# Binder edits at the helix and loop surface of a UPF0102 protein

The target was H8696_03905, a bacterial protein of the UPF0102 family. Its binding site comprised one face of a helix and the adjoining loops and strands.

Target sequence: MSRMLKDVGDRGEALAAAYLESKGCRILARNFRTKMGELDIVAQEPGNRVVFVEVKTRRGNLYGSGAEAVTAAKQRHLLLAAEVFLSQRKLWDLPMRFDVVEITWRGDEPLIRHIENAFGA

Starting binder, 92 residues: SKILDKADRLLKEFRRDNPDLAGNKKEFLKQLVPFLKEKLKISSNENALYLVVLLFRRYPKEFGPEFGEAVVDYINNDLDEDDFDSFFDLVQ

This is the structural model for those sequences.
């Protein structure tokens, strides 16, 4: 039971959501599942832009960008999943972008890298 | 991109040749995807649908929310995740 609450991925995603909120974003969804895959975090900027955020989590011993480019296949899946989200929430008219938030853990200390416009249509 | 430009020209041809589909966004999409897949020798319906979405976003006045709904319907009901990457093998 206790192991699920302390998964490194779960901690990283929660931290990314809190980080995005600290930047003024509203979190519209987390772990939004579609047939094409899962959207980690969907956020909305104060100016109404919808931001689809892929969260990557790493341990500190593997320092570096760690954000190896999201593969072309993953980018296609995320674009299609985003279309599902925008349609279901009636947000199709709003501008959108895809970001990566990279969390690197050095022990219990997180380092956050936010890569805006990490890939696009 | 070069393939997106080709797809754009094919979209215009498809619309000209199928004017009766303008009022049925689901059917328009269901016929456009295999048309582009064949003409551009795309290996899967997923990749062809991705290209269609890129085209729709080039023309937002023409491709509004009804097309978004058609894309969702296609993903849920018509997209086969076992699509045929083997077409590239046949071209070799």
């Amino acid at each position: 039971m206790s192991r699920m609450l302390k998964d490194v991925g779960d901690r990283g995603e929660a931290l990314a959501a809190a980080y995005l909120e600290s930047k003024g974003c509203r979190i519209l969804a987390r772990n939004f599942r579609t047939k094409m895959g899962e959207l980690d975090i969907v956020a909305q900027e104060p100016g109404n832009r919808v931001v689809f955020v892929e969260v990557k989590t790493r341990r500190g011993n593997l320092y570096g960008s760690g954000a190896e480019a999201v593969t072309a296949a993953k980018q296609r899946h995320l674009l299609l999943a985003a279309e599902v989200f925008l349609s279901q929430r009636k947000l199709w008219d709003l501008p959108m972008r895809f970001d990566v938030v990279e969390i690197t853990w050095r022990g219990d200390e997180p380092l956050i890298r936010h890569i805006e416009n990490a890939f696009g249509a | 991109s070069k393939i997106l430009d080709k797809a754009d020209r094919l979209l215009k041809e498809f619309r000209r040749d199928n004017p009766d589909l303008a009022g049925n966004k689901k059917e328009f999409l269901k016929q456009l995807v295999p048309f582009l897949k064949e003409k551009l020798k795309i290996s899967s319906n997923e990749n062809a649908l991705y290209l269609v979405v890129l085209l729709f976003r080039r023309y937002p006045k023409e491709f509004g929310p009804e097309f978004g709904e058609a894309v969702v319907d296609y993903i849920n009901n018509d997209l086969d995740e076992d699509d045929f990457d083997s077409f590239f093998d046949l071209v070799q």

All structures and effects described here were computed, and none has experimental confirmation. Each variant was compared with the template, the best design at that point. Edits always refer to the binder, and target residues are marked as such.

## The loop following helix 4

The sequence containing Leu79Ala was predicted to bind far more loosely. Binder Leu79 had rested against target Met36 and made a backbone hydrogen bond to target Lys35. Alanine held neither contact, and the backbone bond from binder Ile75 to target Lys35 also disappeared. The leucine side chain may therefore help position the nearby backbone.

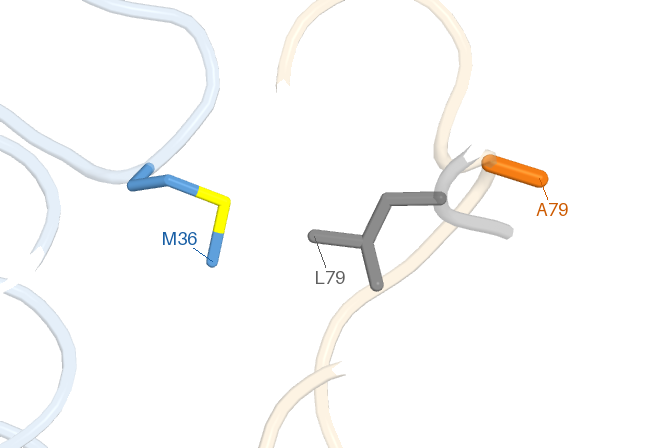
Leu79Ala beside target Met36, with the old side chain in gray, the new one in orange and target residues in blue. Each close-up shows one of several predicted models, with close polar atoms joined by dashes; only those that persist from model to model count as bonds in the text.

Per the model, Leu79Gln/Glu81Lys probably impaired recognition severely. No reliable binding geometry emerged. Polar glutamine would be a poor partner for target Met36, although the charge reversal at binder Glu81, which had no stable target contact, may also have mattered.

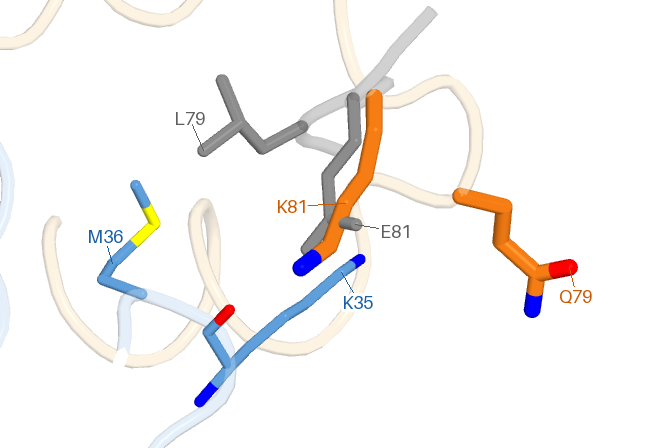
Leu79Gln/Glu81Lys laid onto the template's pose, near target Lys35 and Met36.

Variant Glu81Asp left predicted affinity about level. Neither acidic side chain engaged the target consistently, so shortening it removed no contact. The starting design remained the template.

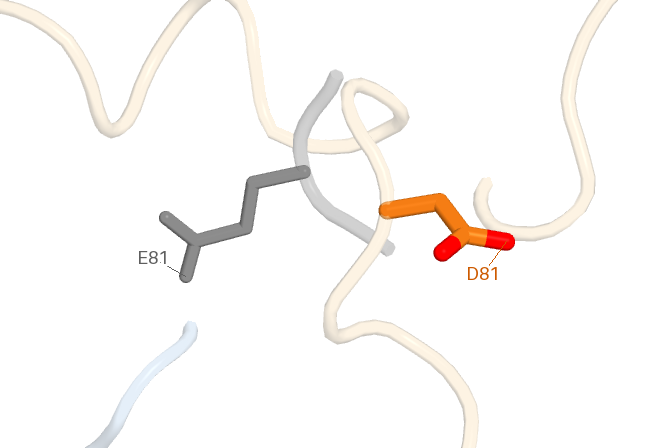
Glu81Asp, with the old binder laid onto the new pose and no target residue close enough to draw.

## Helix 3 and the target helix

Applied to the template, Val53Leu/Arg57Gln strongly disfavored predicted binding. Binder Val53 had lain against target Leu79 and Glu83, while binder Arg57 formed a salt bridge with target Glu83 and touched target Met96. The variant could not be placed with confidence. Glutamine cannot supply that charge and leucine may crowd the helices, but the two effects were not separated.

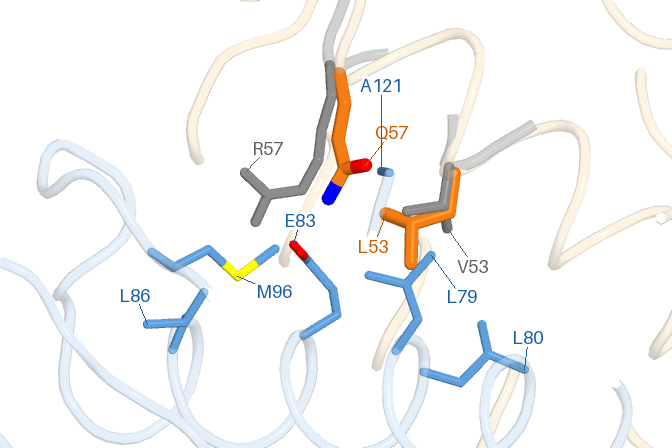
Val53Leu/Arg57Gln near target Leu79, Leu80, Glu83, Leu86 and Met96.

The sequence containing Asn47Asp/Leu79Ala bound much more loosely in the model. Aspartate turned a hydrogen bond with target Arg76 into a salt bridge, and binder Arg57 gained a hydrogen bond to the backbone of target Trp92. These additions did not rescue Leu79Ala, which again gave up the contacts with target Lys35 and Met36.

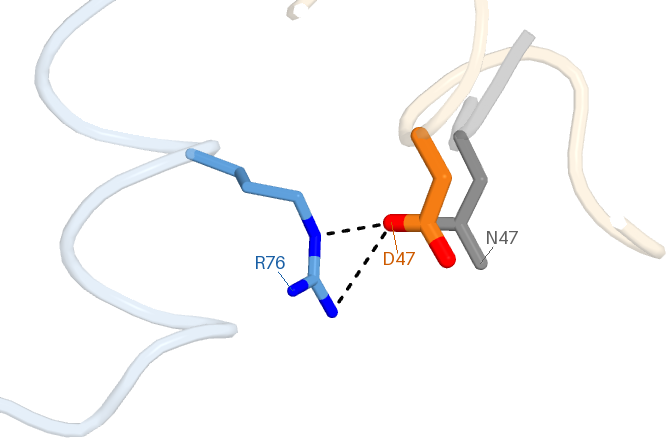
Asn47Asp beside target Arg76.

Pro19Ile/Val53Thr probably did major harm to recognition, according to the model. The placement of the binder became uncertain. Threonine resembles valine in size but would bring a hydroxyl against nonpolar target Leu79. Binder Pro19 lay in a loop without lasting target contact, where its replacement could instead have affected the fold.

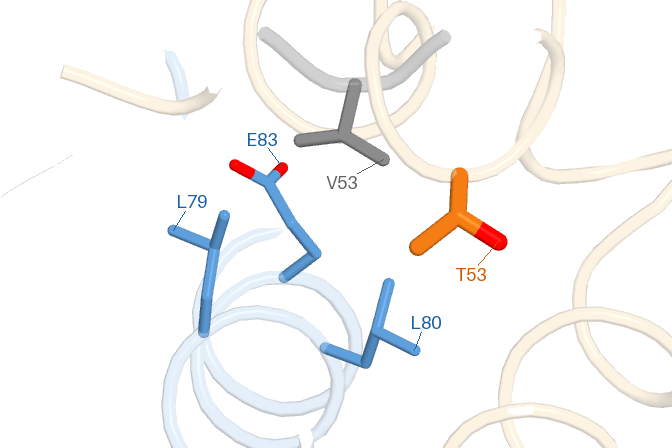
Val53Thr laid onto the template's pose, near target Leu79, Leu80 and Glu83.

Variant Glu46Asp/Arg57Ser gave a large loss of predicted affinity. Binder Glu46 had hydrogen-bonded to target His77 and leaned on target Met36. The shorter aspartate might not reach them, and serine could not replace the salt bridge to target Glu83. With no dependable pose, both explanations remained inferences.

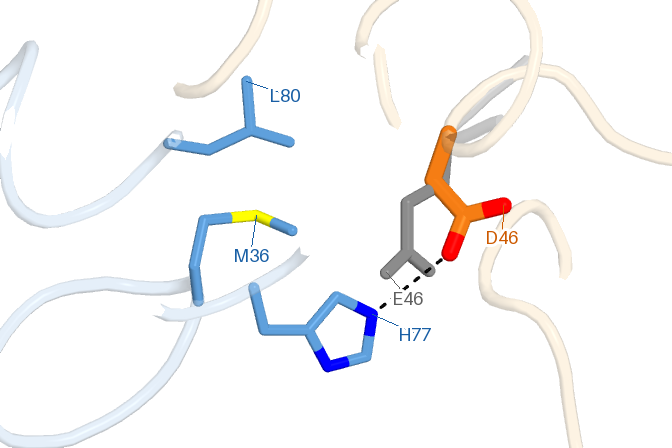
Glu46Asp near target Met36, His77 and Leu80.

## Helix 4 and neighboring positions

Applied to the template, Asn76Tyr favored predicted binding. Asparagine had only grazed target Lys35. Tyrosine packed against target Lys35 and Val84 and hydrogen-bonded to the backbone of the former. Its ring plausibly covered nonpolar surface while delivering a polar tip to the backbone. This variant became the template.

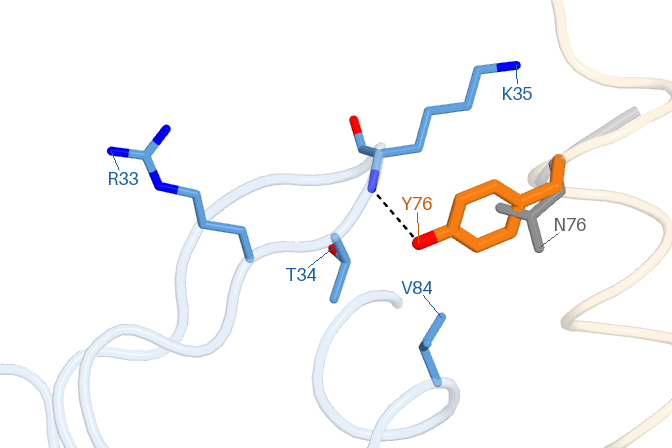
Asn76Tyr near target Arg33, Thr34, Lys35 and Val84.

The sequence containing Glu69Lys was predicted to bind about as tightly as the template. Both side chains merely brushed target Ser87, consistent with a peripheral position where charge mattered little. The edit was not carried forward at this stage.

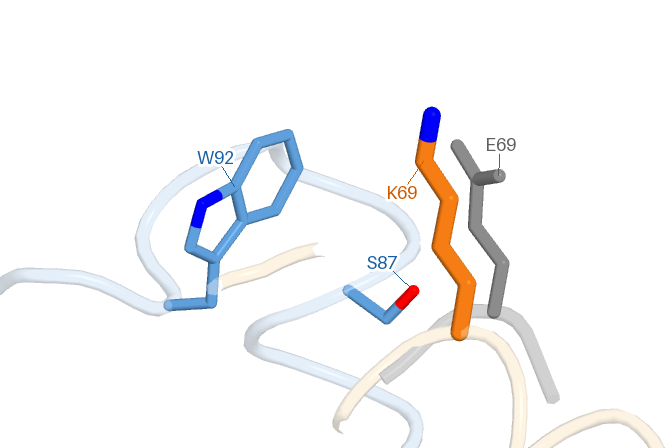
Glu69Lys near target Ser87 and Trp92.

Per the model, Gly68Tyr/Phe88Glu probably left recognition intact. Glycine had scarcely reached target Ser87, whereas tyrosine lay against target Glu83 and Trp92, and binder Glu69 also met that tryptophan. Binder position 88, in helix 5, made no steady contact either way. The added packing brought no net benefit, though Phe88Glu could have masked one, and the template was kept.

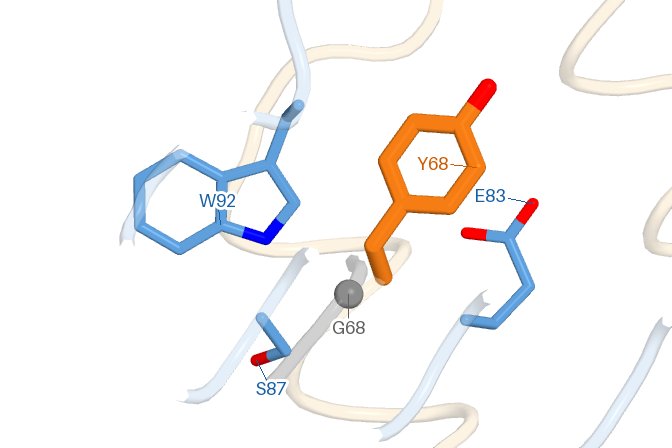
Gly68Tyr near target Glu83, Ser87 and Trp92.

Variant Tyr76Phe/Phe87Tyr sharply reduced predicted affinity. Phenylalanine kept the packing on target Lys35 and Val84 but lacked the hydroxyl for the backbone hydrogen bond. Binder Leu79 also lost contact with target Met36, while the new Tyr87 only just reached target His77. The result suggested a role for the binder's Tyr76 hydroxyl without isolating it.

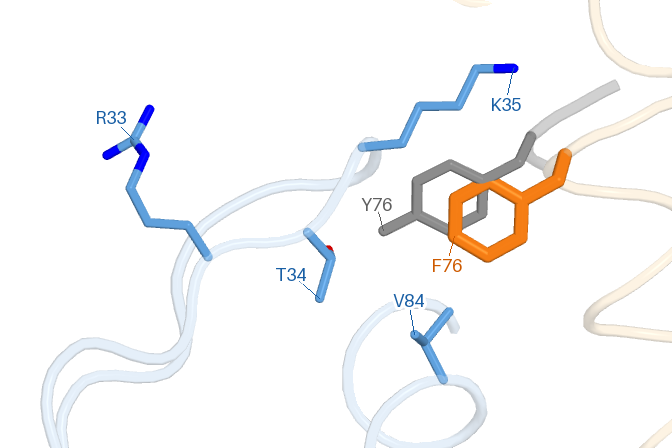
Tyr76Phe near target Arg33, Thr34, Lys35 and Val84.

On the same template, Leu49Ile/Pro65Ile was strongly unfavorable for modelled binding. The two isoleucines preserved the packing on target Leu80 and Trp92, respectively, and binder Glu46 even gained a salt bridge with target Arg76. The contacts did not explain the loss.

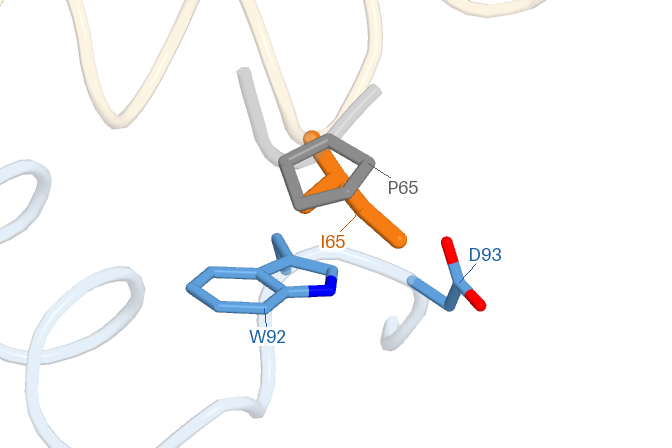
Pro65Ile near target Trp92 and Asp93.

The sequence containing Glu69Lys/Val71Ile was predicted to bind more tightly. Isoleucine packed against target Glu83, which valine had hardly touched, while lysine stayed marginal to target Ser87. Elsewhere, binder Phe56, Arg57 and Pro60 gained contacts with target Glu83, Leu86 and Trp92, respectively, and binder Glu46 left target Met36. Because Glu69Lys alone had been neutral, the extra methyl group of Ile71 was the likelier cause, perhaps by adjusting how the helices sat. Both edits entered the template.

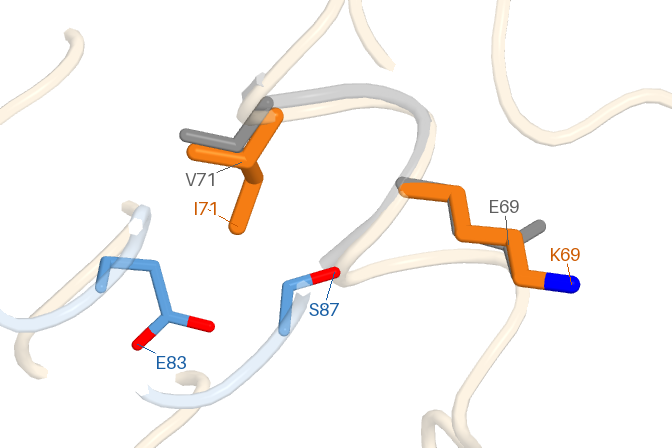
Glu69Lys/Val71Ile near target Glu83 and Ser87.

## The helix 3 face and the loop at target Met36

In the model, Tyr50Glu/Leu79Phe probably weakened recognition greatly. Binder Tyr50 had covered target Arg76 and Leu79; glutamate formed a salt bridge with the arginine but abandoned the leucine. Phenylalanine still touched target Met36 but lost the backbone bond to target Lys35. Binder Glu46 and Phe84 picked up contacts with target Met36 and Lys35, respectively. However, three central contacts disappeared: binder Val53 with target Leu80, binder Phe56 with target Glu83, and binder Arg57 with target Leu86.

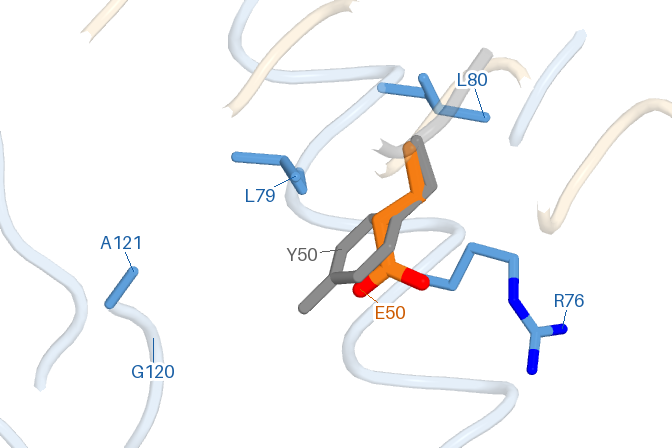
Tyr50Glu near target Arg76, Leu79, Leu80 and Ala121.

Variant Leu49Tyr/Tyr50Glu showed a steep fall in predicted affinity. No trustworthy arrangement of the complex was found. Tyrosine may have fitted poorly where binder Leu49 met target Leu80, and glutamate again removed the ring that had covered target Leu79.

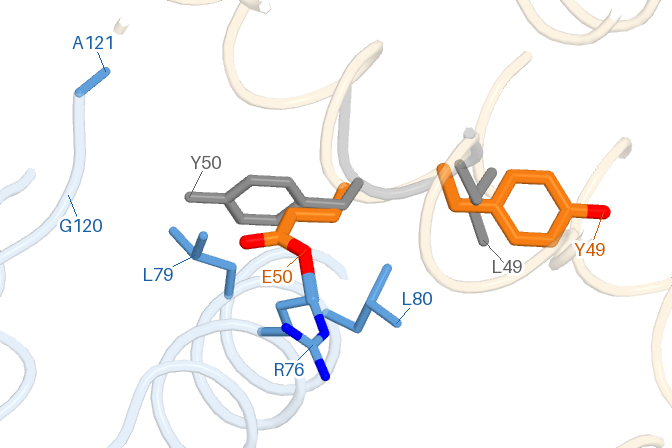
Leu49Tyr/Tyr50Glu near target Arg76, Leu79, Leu80 and Ala121.

Introduced into the template, Glu46Trp/Leu49Trp heavily disfavored computed binding. The binder had no well-defined pose. Two bulky rings replaced the glutamate bonded to target His77 and the leucine against target Leu80, and may have exceeded the available space.

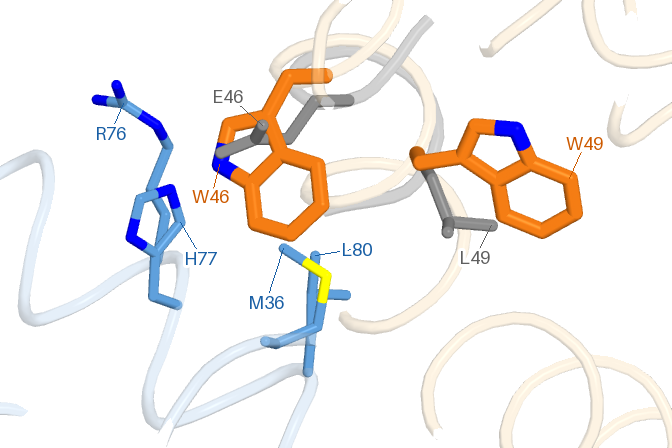
Glu46Trp/Leu49Trp laid onto the template's pose, near target Met36, Arg76, His77 and Leu80.

The sequence containing Glu46Val/Phe56Leu was expected to bind far more weakly. Its position on the target was again uncertain. Valine cannot make the side-chain hydrogen bond to target His77, and leucine offers less surface than the ring that had spanned target Glu83 and Trp92. Either edit could have been responsible.

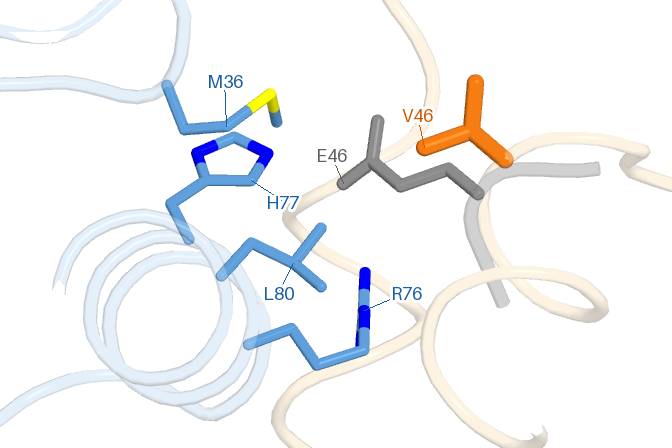
Glu46Val laid onto the template's pose, near target Met36, Arg76, His77 and Leu80.

## Helix 4 beside target Ser87

Per the model, Lys69Arg probably impaired recognition. Arginine, like lysine, made only glancing contact with target Ser87. Binder Glu46 returned to target Met36, but the three central contacts of binder Val53, Phe56 and Arg57 were lost. This suggested a shift in the binder's seating that the local contacts did not explain.

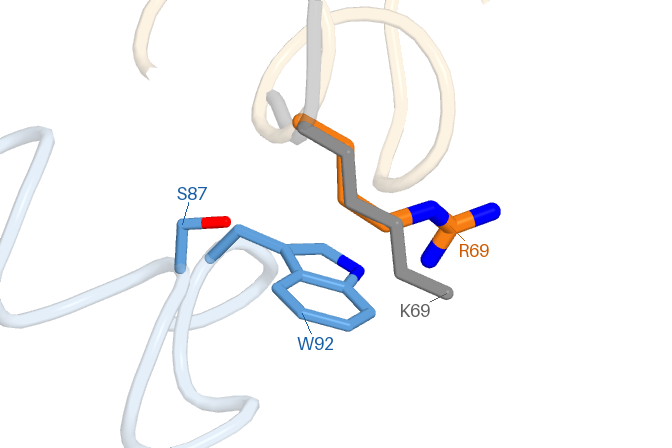
Lys69Arg near target Ser87 and Trp92.

Variant Gly68Asn lowered predicted affinity. Glycine had barely approached target Glu83 and Ser87, whereas asparagine hydrogen-bonded to both and packed on target Ser87 and Trp92. Yet the same three central contacts vanished as binder Glu46 regained target Met36. The new polar bonds may have come at the expense of packing along helix 3. The template was unchanged.

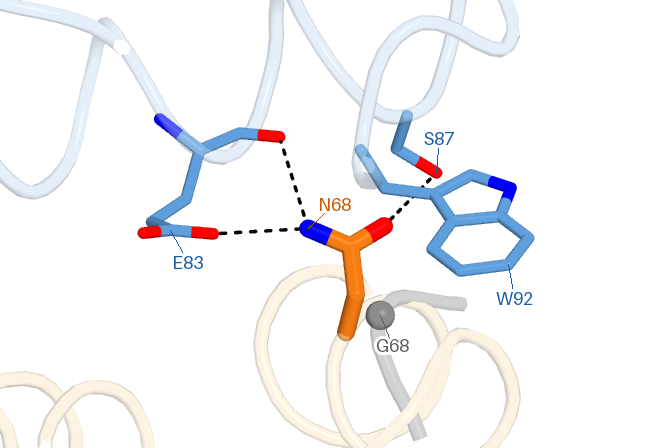
Gly68Asn near target Glu83, Ser87 and Trp92.

## The assembled interface

The best design carried Glu69Lys/Val71Ile/Asn76Tyr. It was predicted to bind far better than the starting design, with a confidently modelled interface.

Final sequence: SKILDKADRLLKEFRRDNPDLAGNKKEFLKQLVPFLKEKLKISSNENALYLVVLLFRRYPKEFGPEFGKAIVDYIYNDLDEDDFDSFFDLVQ

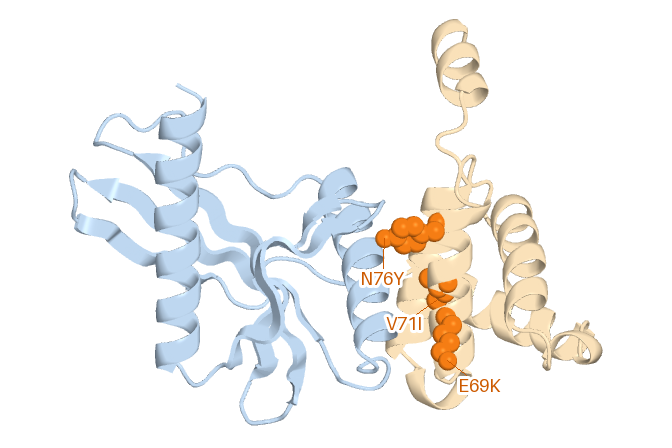
The final complex, with the target in pale blue, the binder in pale orange and side chains that differ from the start as orange spheres.

The predictions favored a nonpolar binder face against target Leu79, Leu80 and Val84, supplied by binder Leu49, Tyr50, Val53, Leu54, Val72 and Ile75. Around target Glu83, they favored a positive partner at binder Arg57, an aromatic ring at binder Phe56 and the slightly larger aliphatic side chain of binder Ile71. Binder Pro60 and Pro65 flanked target Trp92, while binder Glu46 and Asn47 provided hydrogen bonds to target His77 and Arg76. Support for many of these positions came only from contacts or paired edits.

The clearest single-edit evidence lay at the target's Lys35 and Met36 loop. There the predictions favored leucine at binder position 79 and, at binder position 76, a tyrosine able both to pack and to bond to the backbone.

They argued against shrinking binder Leu79, and against arginine at binder position 69 or asparagine at 68. Variants that put bulky rings at binder position 49, polar side chains at 50 or 53, or neutral ones at 57 also fared poorly. Extra salt bridges and hydrogen bonds gave no predicted benefit when existing packing was lost.